Researcher: The target is RNA polymerase subunit sigma-70 from Pedobacter, possibly just one domain of it. Where does the minibinder sit?

Target sequence: MRSLADYKDYSDAQLVDLLRADDHSAFDEILKRYSAILINFTYRRVADLPLAEDLVNDVWVDLWSKRSQYAYANGFEAFIFTAMRNRVLLHFRRGKITQRYIDHFKATYCEEHESSDLLIRSNDLSALIEKEIAALPIKMREVFELSRKTAMSRKEIAEYLKVPENTVKTNMHRALKTLKTKLGPVMVFVFMI

Starting binder: MTEVEIRFNEELDQIEDILDDLLDLAKNPREARQAQLFYAVQVRRALERQDERERRRRRRRRR

A model of the two together, with the target as the first chain:
């Protein structure tokens, strides 16, 4: 016996047309296709599974509520990820990174490093970081320093250095990999100072 | 899409690329959380810069 509506084989475009016609089964199929992917996308950014689930649910509530208003010029998949990204941005705009969250991060880092001969006091951390950045090969260093010390986009850095955008992306990746090797767990602090 | 909006999206794309690299390099959950702290901080800074750009653009258009 078939379920009431079986949309498993329908394209996203077909489901969206049905969604506009108030079809709850089409909405359920969209949720089935995208919920896990959106939860993972969101979790990678907020590091809190209940929060990620709430934010994804907000996207679903908005999709249903405004189902007749949305245009999907570049396809539904592009639309839903843009909506998800915008909801994450709204969370960071309205929400606050709580001081408890920041304090937990700092305490965890300090505790891990107190038992090491390589214990780094906060005053020395900047000097260590700057030393390792200065030791980067020139092409990596140029890209990394512009990215870290200015608000320039990848496109702007590429224009400034007169190289392709992909070269900027590749050299940024290489710089991060090199710094991870040299600095280990403190590498992420290069963006926080 | 305005020039200000295009620039903001380009900044976000770079922050997203760096997050992906940091998560790929992370060896354990603690390092992954550090990458996510990076993301939270950089996104808030980018949003602040965007708000400032929008305020300056609005002032230039008032005449």
């Amino acid at each position: 016996m078939r379920s009431l509506a079986d949309y498993k084989d329908y394209s996203d475009a077909q489901l969206v047309d049905l969604l506009r016609a108030d079809d709850h089964s089409a909405f359920d199929e969209i949720l089935k296709r995208y919920s896990a992917i959106l939860i993972n996308f969101t979790y990678r950014r907020v590091a809190d599974l209940p929060l990620a689930e709430d934010l994804v649910n907000d996207v679903w509530v908005d999709l249903w509520s405004k189902r007749s208003q949305y245009a999907y010029a570049n396809g539904f998949e592009a639309f839903i990820f843009t909506a998800m990204r915008n909801r994450v941005l709204l969370h960071f705009r309205r929400g606050k990174i709580t001081q408890r969250y920041i304090d937990h991060f700092k305490a965890t880092y300090c505790e891990e490093h107190e038992s090491s001969d390589l214990l780094i006091r906060s005053n020395d951390l900047s000097a260590l970081i700057e030393k390792e950045i200065a030791a980067l090969p020139i092409k990596m260093r140029e890209v990394f320093e512009l990215s870290r010390k200015t608000a320039m986009s990848r496109k702007e850095i590429a224009e400034y250095l007169k190289v392709p955008e992909n070269t900027v992306k590749t050299n940024m990746h290489r710089a991060l990999k090199t710094l991870k090797t040299k600095l280990g767990p403190v590498m992420v602090f290069v963006f926080m100072i | 899409m305005t020039e200000v909006e295009i620039r903001f999206n380009e900044e976000l794309d770079q922050i997203e690329d760096i997050l992906d690299d940091l998560l790929d390099l992370a060896k354990n959950p603690r390092e992954a959380r550090q990458a996510q702290l990076f993301y939270a901080v950089q996104v808030r800074r980018a949003l602040e810069r965007q708000d400032e750009r929008e305020r300056r653009r609005r002032r230039r258009r008032r005449r």

Modeller: Its two helices lie against a mostly helical surface that mixes hydrophobic patches with many basic side chains. All structures and binding effects here are computed, with a model scoring the interface, rather than measured.

Researcher: What happens with Glu10Asp, in the binder's first helix?

Modeller: Glu10 only grazes the target's Ser153 and Lys155. The edit is predicted to be harmless, with no real gain. The shorter acid keeps both faint contacts, which probably contribute little. The starting design remains the current lead.

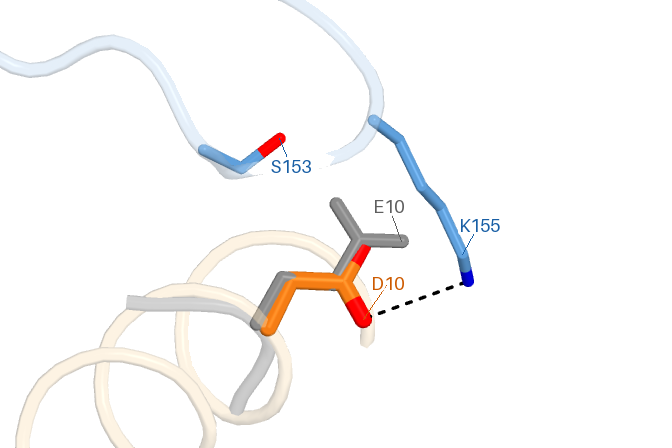
Glu10Asp beside target Ser153 and Lys155, with the old side chain gray, the new one orange and target residues blue. Here and below, any dashes link polar atoms that lie close in one sampled model; the description keeps to bonds found in a majority of the models.

Researcher: And Phe8Arg, in the same helix?

Modeller: Phe8 rests against the target's Leu89. This mutant is predicted to bind worse and is dropped. Arg8 lies against target Arg85 instead, so the likely cost is trading a hydrophobic contact for two neighbouring positive charges. The salt bridge from binder Arg7 to target Glu156 also disappears.

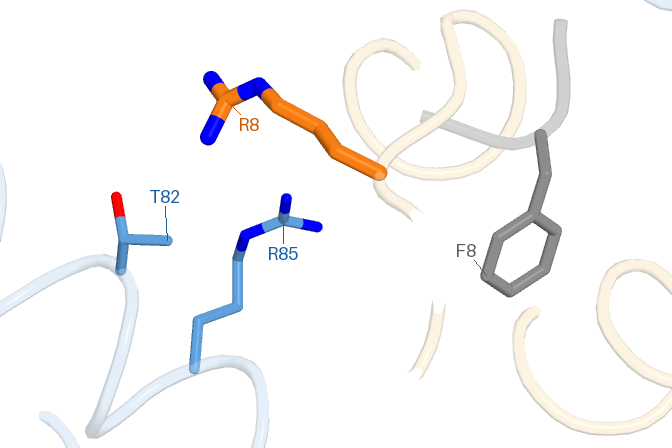
Phe8Arg near target Thr82 and Arg85, with the old binder overlaid on the new pose.

Researcher: What about Phe38Asn, in the second helix?

Modeller: Phe38 leans on the target's Phe191. The mutant is superior by the score and becomes the current lead. Asn38 keeps that contact and adds target Val188, while binder Ile18 gains target Leu176, though a few other contacts go. A smaller side chain may let the helices settle more comfortably.

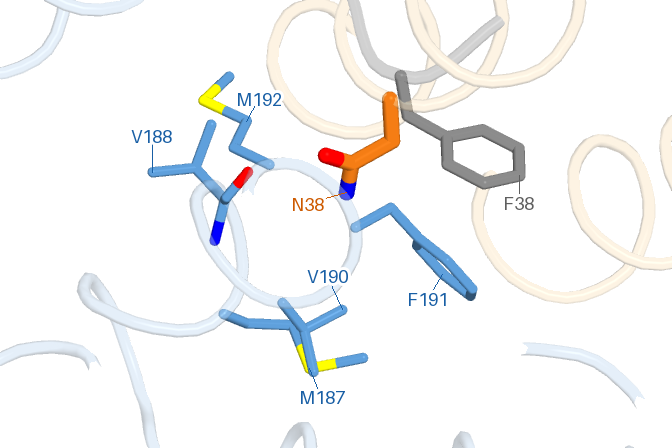
Phe38Asn with target Met187, Val188, Val190, Phe191 and Met192.

Researcher: On that background, what does Ala26Tyr do?

Modeller: Ala26, in the loop between the helices, just brushes the target's Lys180. The edit is predicted to be very harmful and is discarded. No reliable binding arrangement emerges, so it is only a guess that the loop cannot accommodate the ring.

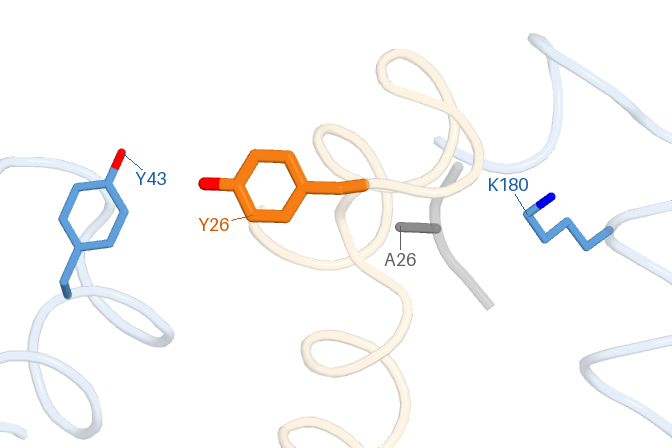
Ala26Tyr overlaid on the earlier pose, with target Tyr43 and Lys180.

Researcher: And Ala26Gly?

Modeller: This removes the methyl group near target Lys180. The mutant is predicted to bind far worse, and it cannot be placed with confidence either. Since both a larger and a smaller residue fare badly, alanine may supply compactness without glycine's flexibility. Ala26 stays.

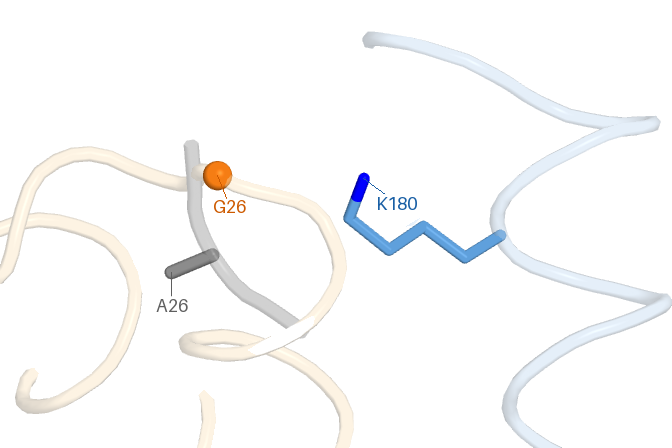
Ala26Gly overlaid on the earlier pose, with target Lys180.

Researcher: Back in the first helix, how does Gln14Trp fare?

Modeller: Gln14 makes a hydrogen bond to the target's Ser147. The mutant is predicted to bind better and takes over as the current lead. Trp14 preserves that bond and nestles among target Ser147, Ser153, Arg154, Ile157, Val168, Lys169 and Met172. Tryptophan combines a hydrogen-bond donor with a broad nonpolar face, so it probably fills a pocket that glutamine leaves largely empty.

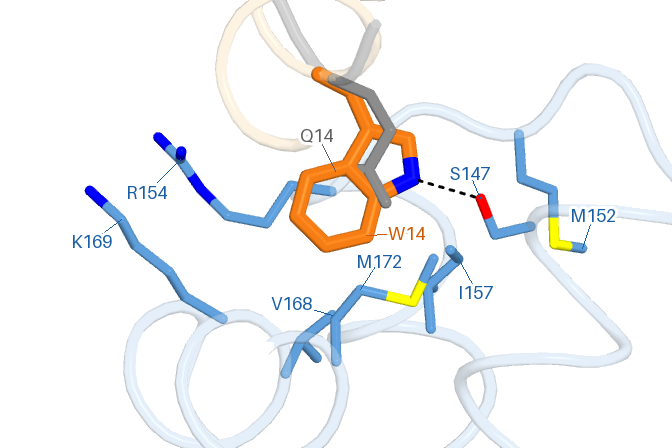
Gln14Trp among target Ser147, Arg154, Ile157, Val168, Lys169 and Met172.

Researcher: With Trp14 in place, what about Glu10Ala?

Modeller: Glu10 still skims target Ser153 and Lys155. By the score the mutant is about level, so the current lead stands. Ala10 retains only a faint touch on Ser153, suggesting that the negative charge is dispensable.

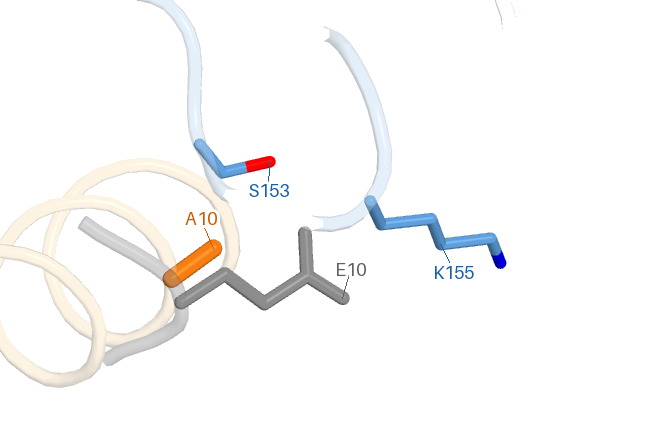
Glu10Ala beside target Ser153 and Lys155.

Researcher: What does Arg45Val do in the second helix?

Modeller: The binder's Arg45 donates a hydrogen bond to the backbone of target Phe191. Replacing it is predicted to be harmless, though the edit is not kept. Val45 has no stable partner, and the hydrogen bonds from binder Asp21 to target His173 and from binder Asn38 to the target's Val188 backbone also go. These bonds appear not to be essential.

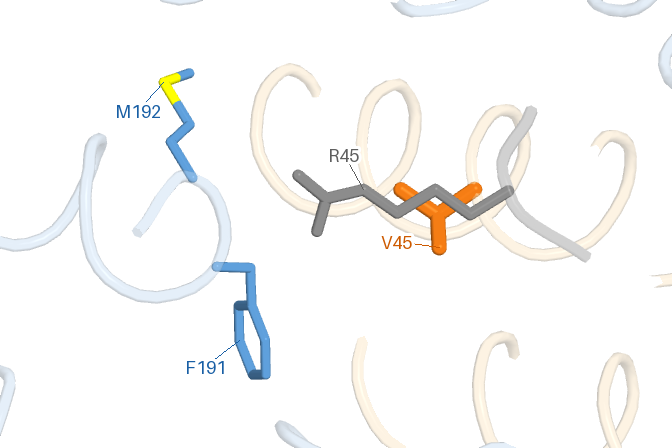
Arg45Val near target Phe191 and Met192.

Researcher: And Glu10Val?

Modeller: It replaces the same glutamate at the edge of target Ser153 and Lys155. This mutant is far inferior by the score and is set aside. It has no dependable pose, so contacts cannot explain the result. With aspartate and alanine both tolerated, lost charge or length is an unlikely cause. Valine's branching next to the backbone may sit badly in this helix.

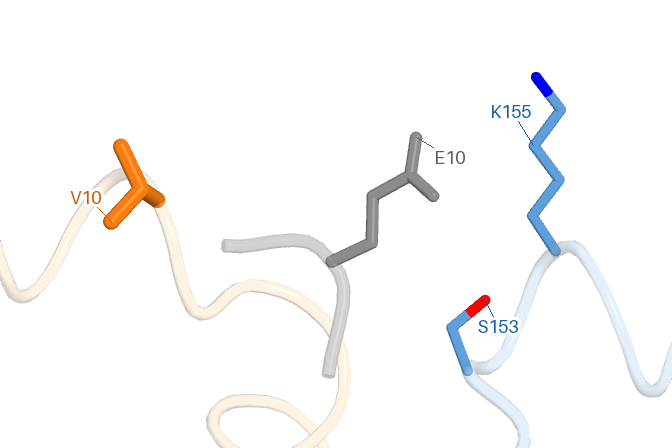
Glu10Val overlaid on the earlier pose, with target Ser153 and Lys155.

Researcher: What about Asn9Leu, next door?

Modeller: Asn9 makes only glancing contact with the target's Arg85. Leucine is predicted to be very harmful, so Asn9 stays. The binder's placement becomes uncertain, and so slight an original contact offers no clear explanation.

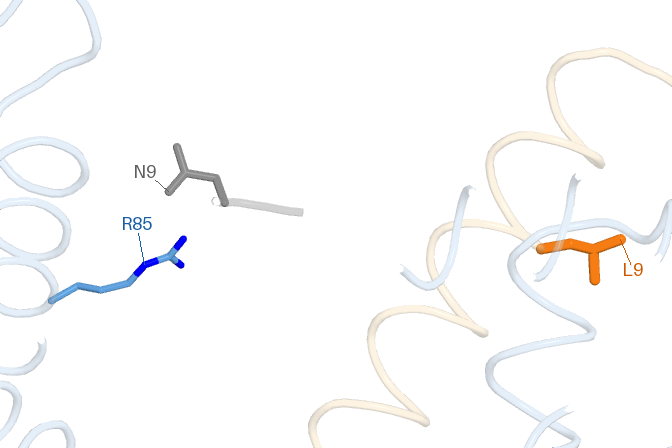
Asn9Leu overlaid on the earlier pose, with target Arg85.

Researcher: How does Arg7Lys compare?

Modeller: Arg7, early in the first helix, forms a salt bridge with the target's Glu156. The edit is predicted to be helpful and joins Asn38 and Trp14 in the current lead. Lys7 holds the bridge and adds a hydrogen bond to the backbone of target Ala151. Its compact charged tip may reach both partners more easily.

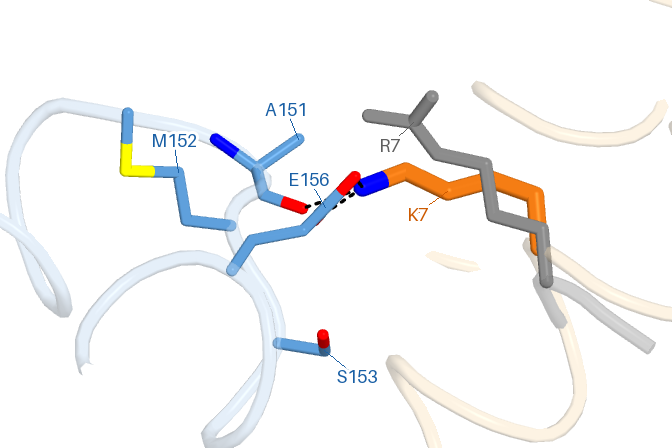
Arg7Lys with target Ala151, Met152, Ser153 and Glu156.

Researcher: What happens with Gln34Gly?

Modeller: Gln34, in the second helix, sits against the target's Val188. The mutant is predicted to bind much worse and is not carried forward. There is no trustworthy pose to inspect, but glycine removes the contacting side chain and tends to loosen helices, and either could matter.

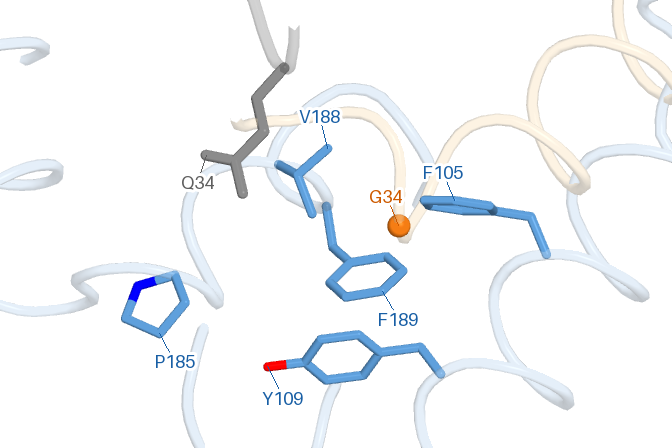
Gln34Gly overlaid on the earlier pose, with target Phe105, Pro185 and Val188.

Researcher: And Arg44Gln, further along that helix?

Modeller: The binder's Arg44 hydrogen-bonds to the backbone of target Arg93 and Ile97 and lies against Ile97. Predicted binding is essentially unchanged, and the current lead keeps arginine. Gln44 gives up those bonds but touches target Lys96 and Ile97, which may compensate.

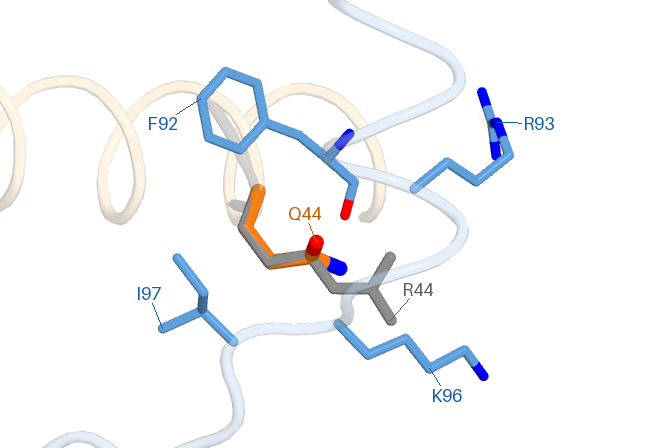
Arg44Gln with target Phe92, Arg93, Lys96 and Ile97.

Researcher: What does Asp21Ile do?

Modeller: Asp21, in the first helix, hydrogen-bonds to target His173 and sits against both it and Leu176. The mutant is greatly inferior by the score, so aspartate stays. Ile21 keeps only Leu176, and binder Lys7 loses its bond to target Ala151. The His173 bond also vanishes in the harmless Arg45Val mutant, so its loss alone is an unlikely cause. A branched, nonpolar side chain may fit this partly polar spot poorly.

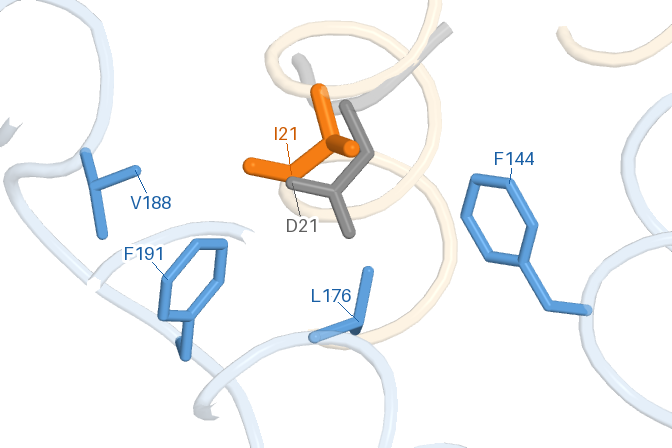
Asp21Ile with target Phe144, Leu176, Val188 and Phe191, the old binder overlaid on the new pose.

Researcher: How about Gln36Arg?

Modeller: From the second helix, Gln36 hydrogen-bonds to the backbone of the target's Arg44 and contacts both that residue and Ala47. The edit is predicted to be severely harmful and is dropped. The binder shifts, and Arg36 finds no lasting partner. A longer, positive side chain plausibly suits this arginine-rich patch badly.

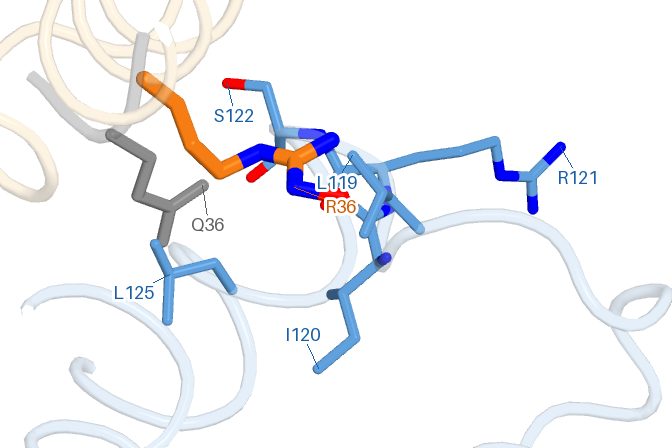
Gln36Arg with target Leu119, Ile120, Arg121, Ser122 and Leu125, the old binder overlaid on the new pose.

Researcher: And Leu23Gln?

Modeller: Leu23, late in the first helix, lies along the target's Arg44. This mutant is predicted to bind far worse, and leucine is retained. Gln23 hydrogen-bonds to that arginine's side chain and backbone, but the binder moves, and its Trp14 loses target Ile157 and Lys169. The new bonds apparently cannot repay the disturbed packing.

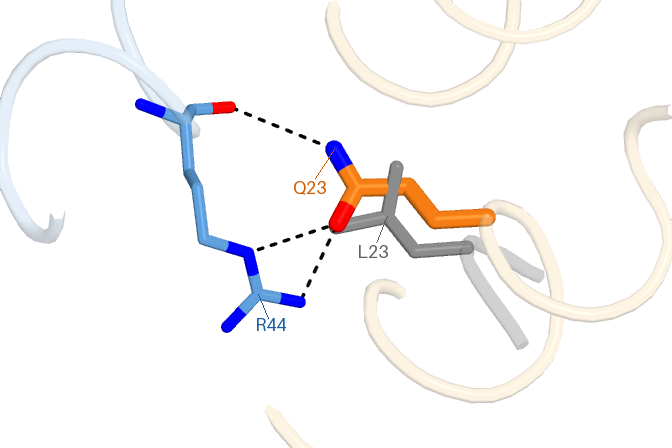
Leu23Gln beside target Arg44.

Researcher: Which design comes out best overall?

Modeller: The one carrying Arg7Lys, Gln14Trp and Phe38Asn. It is predicted to bind far better than the start, and its interface is modelled with confidence.

Final binder: MTEVEIKFNEELDWIEDILDDLLDLAKNPREARQAQLNYAVQVRRALERQDERERRRRRRRRR

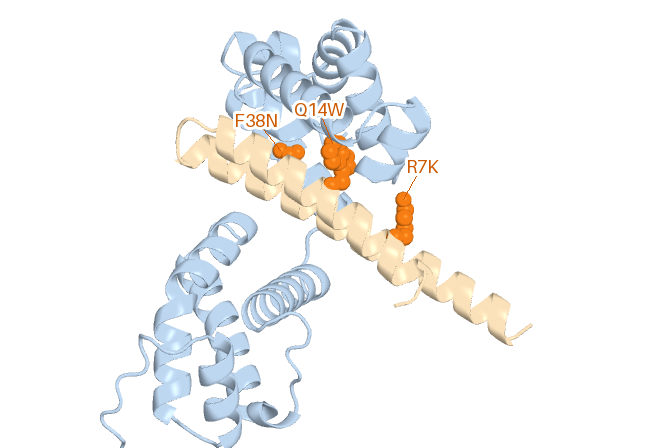
The whole final complex, with the target pale blue, the binder pale orange and side chains that differ from the start as orange spheres.

Researcher: So what does this target want from a binder?

Modeller: The predictions favor tryptophan at binder position 14, filling the pocket around target Ile157, Val168 and Met172, and lysine at 7, reaching target Glu156 and Ala151. At 38 they favor a small polar asparagine, which in the final model bonds to the backbone of target Val188 and Phe191.

They also favor keeping the binder's hydrophobic Phe8 and Leu23, its polar Asn9, Asp21, Gln34 and Gln36, and Ala26 in the loop. Binder Asp13, Glu16, Asp17, Asp20 and Asp51 pair with target arginines, while binder Tyr39, Val43 and Leu47 cover target Phe92, though no edit tests these. Binder positions 10, 44 and 45 allow some change without predicted gain.

The predictions argue against adding positive charge near target Arg85 or Arg44, and against valine at binder position 10, isoleucine at 21, glycine at 26 or 34, a bulky ring at 26, and trading the packing at 23 for hydrogen bonds.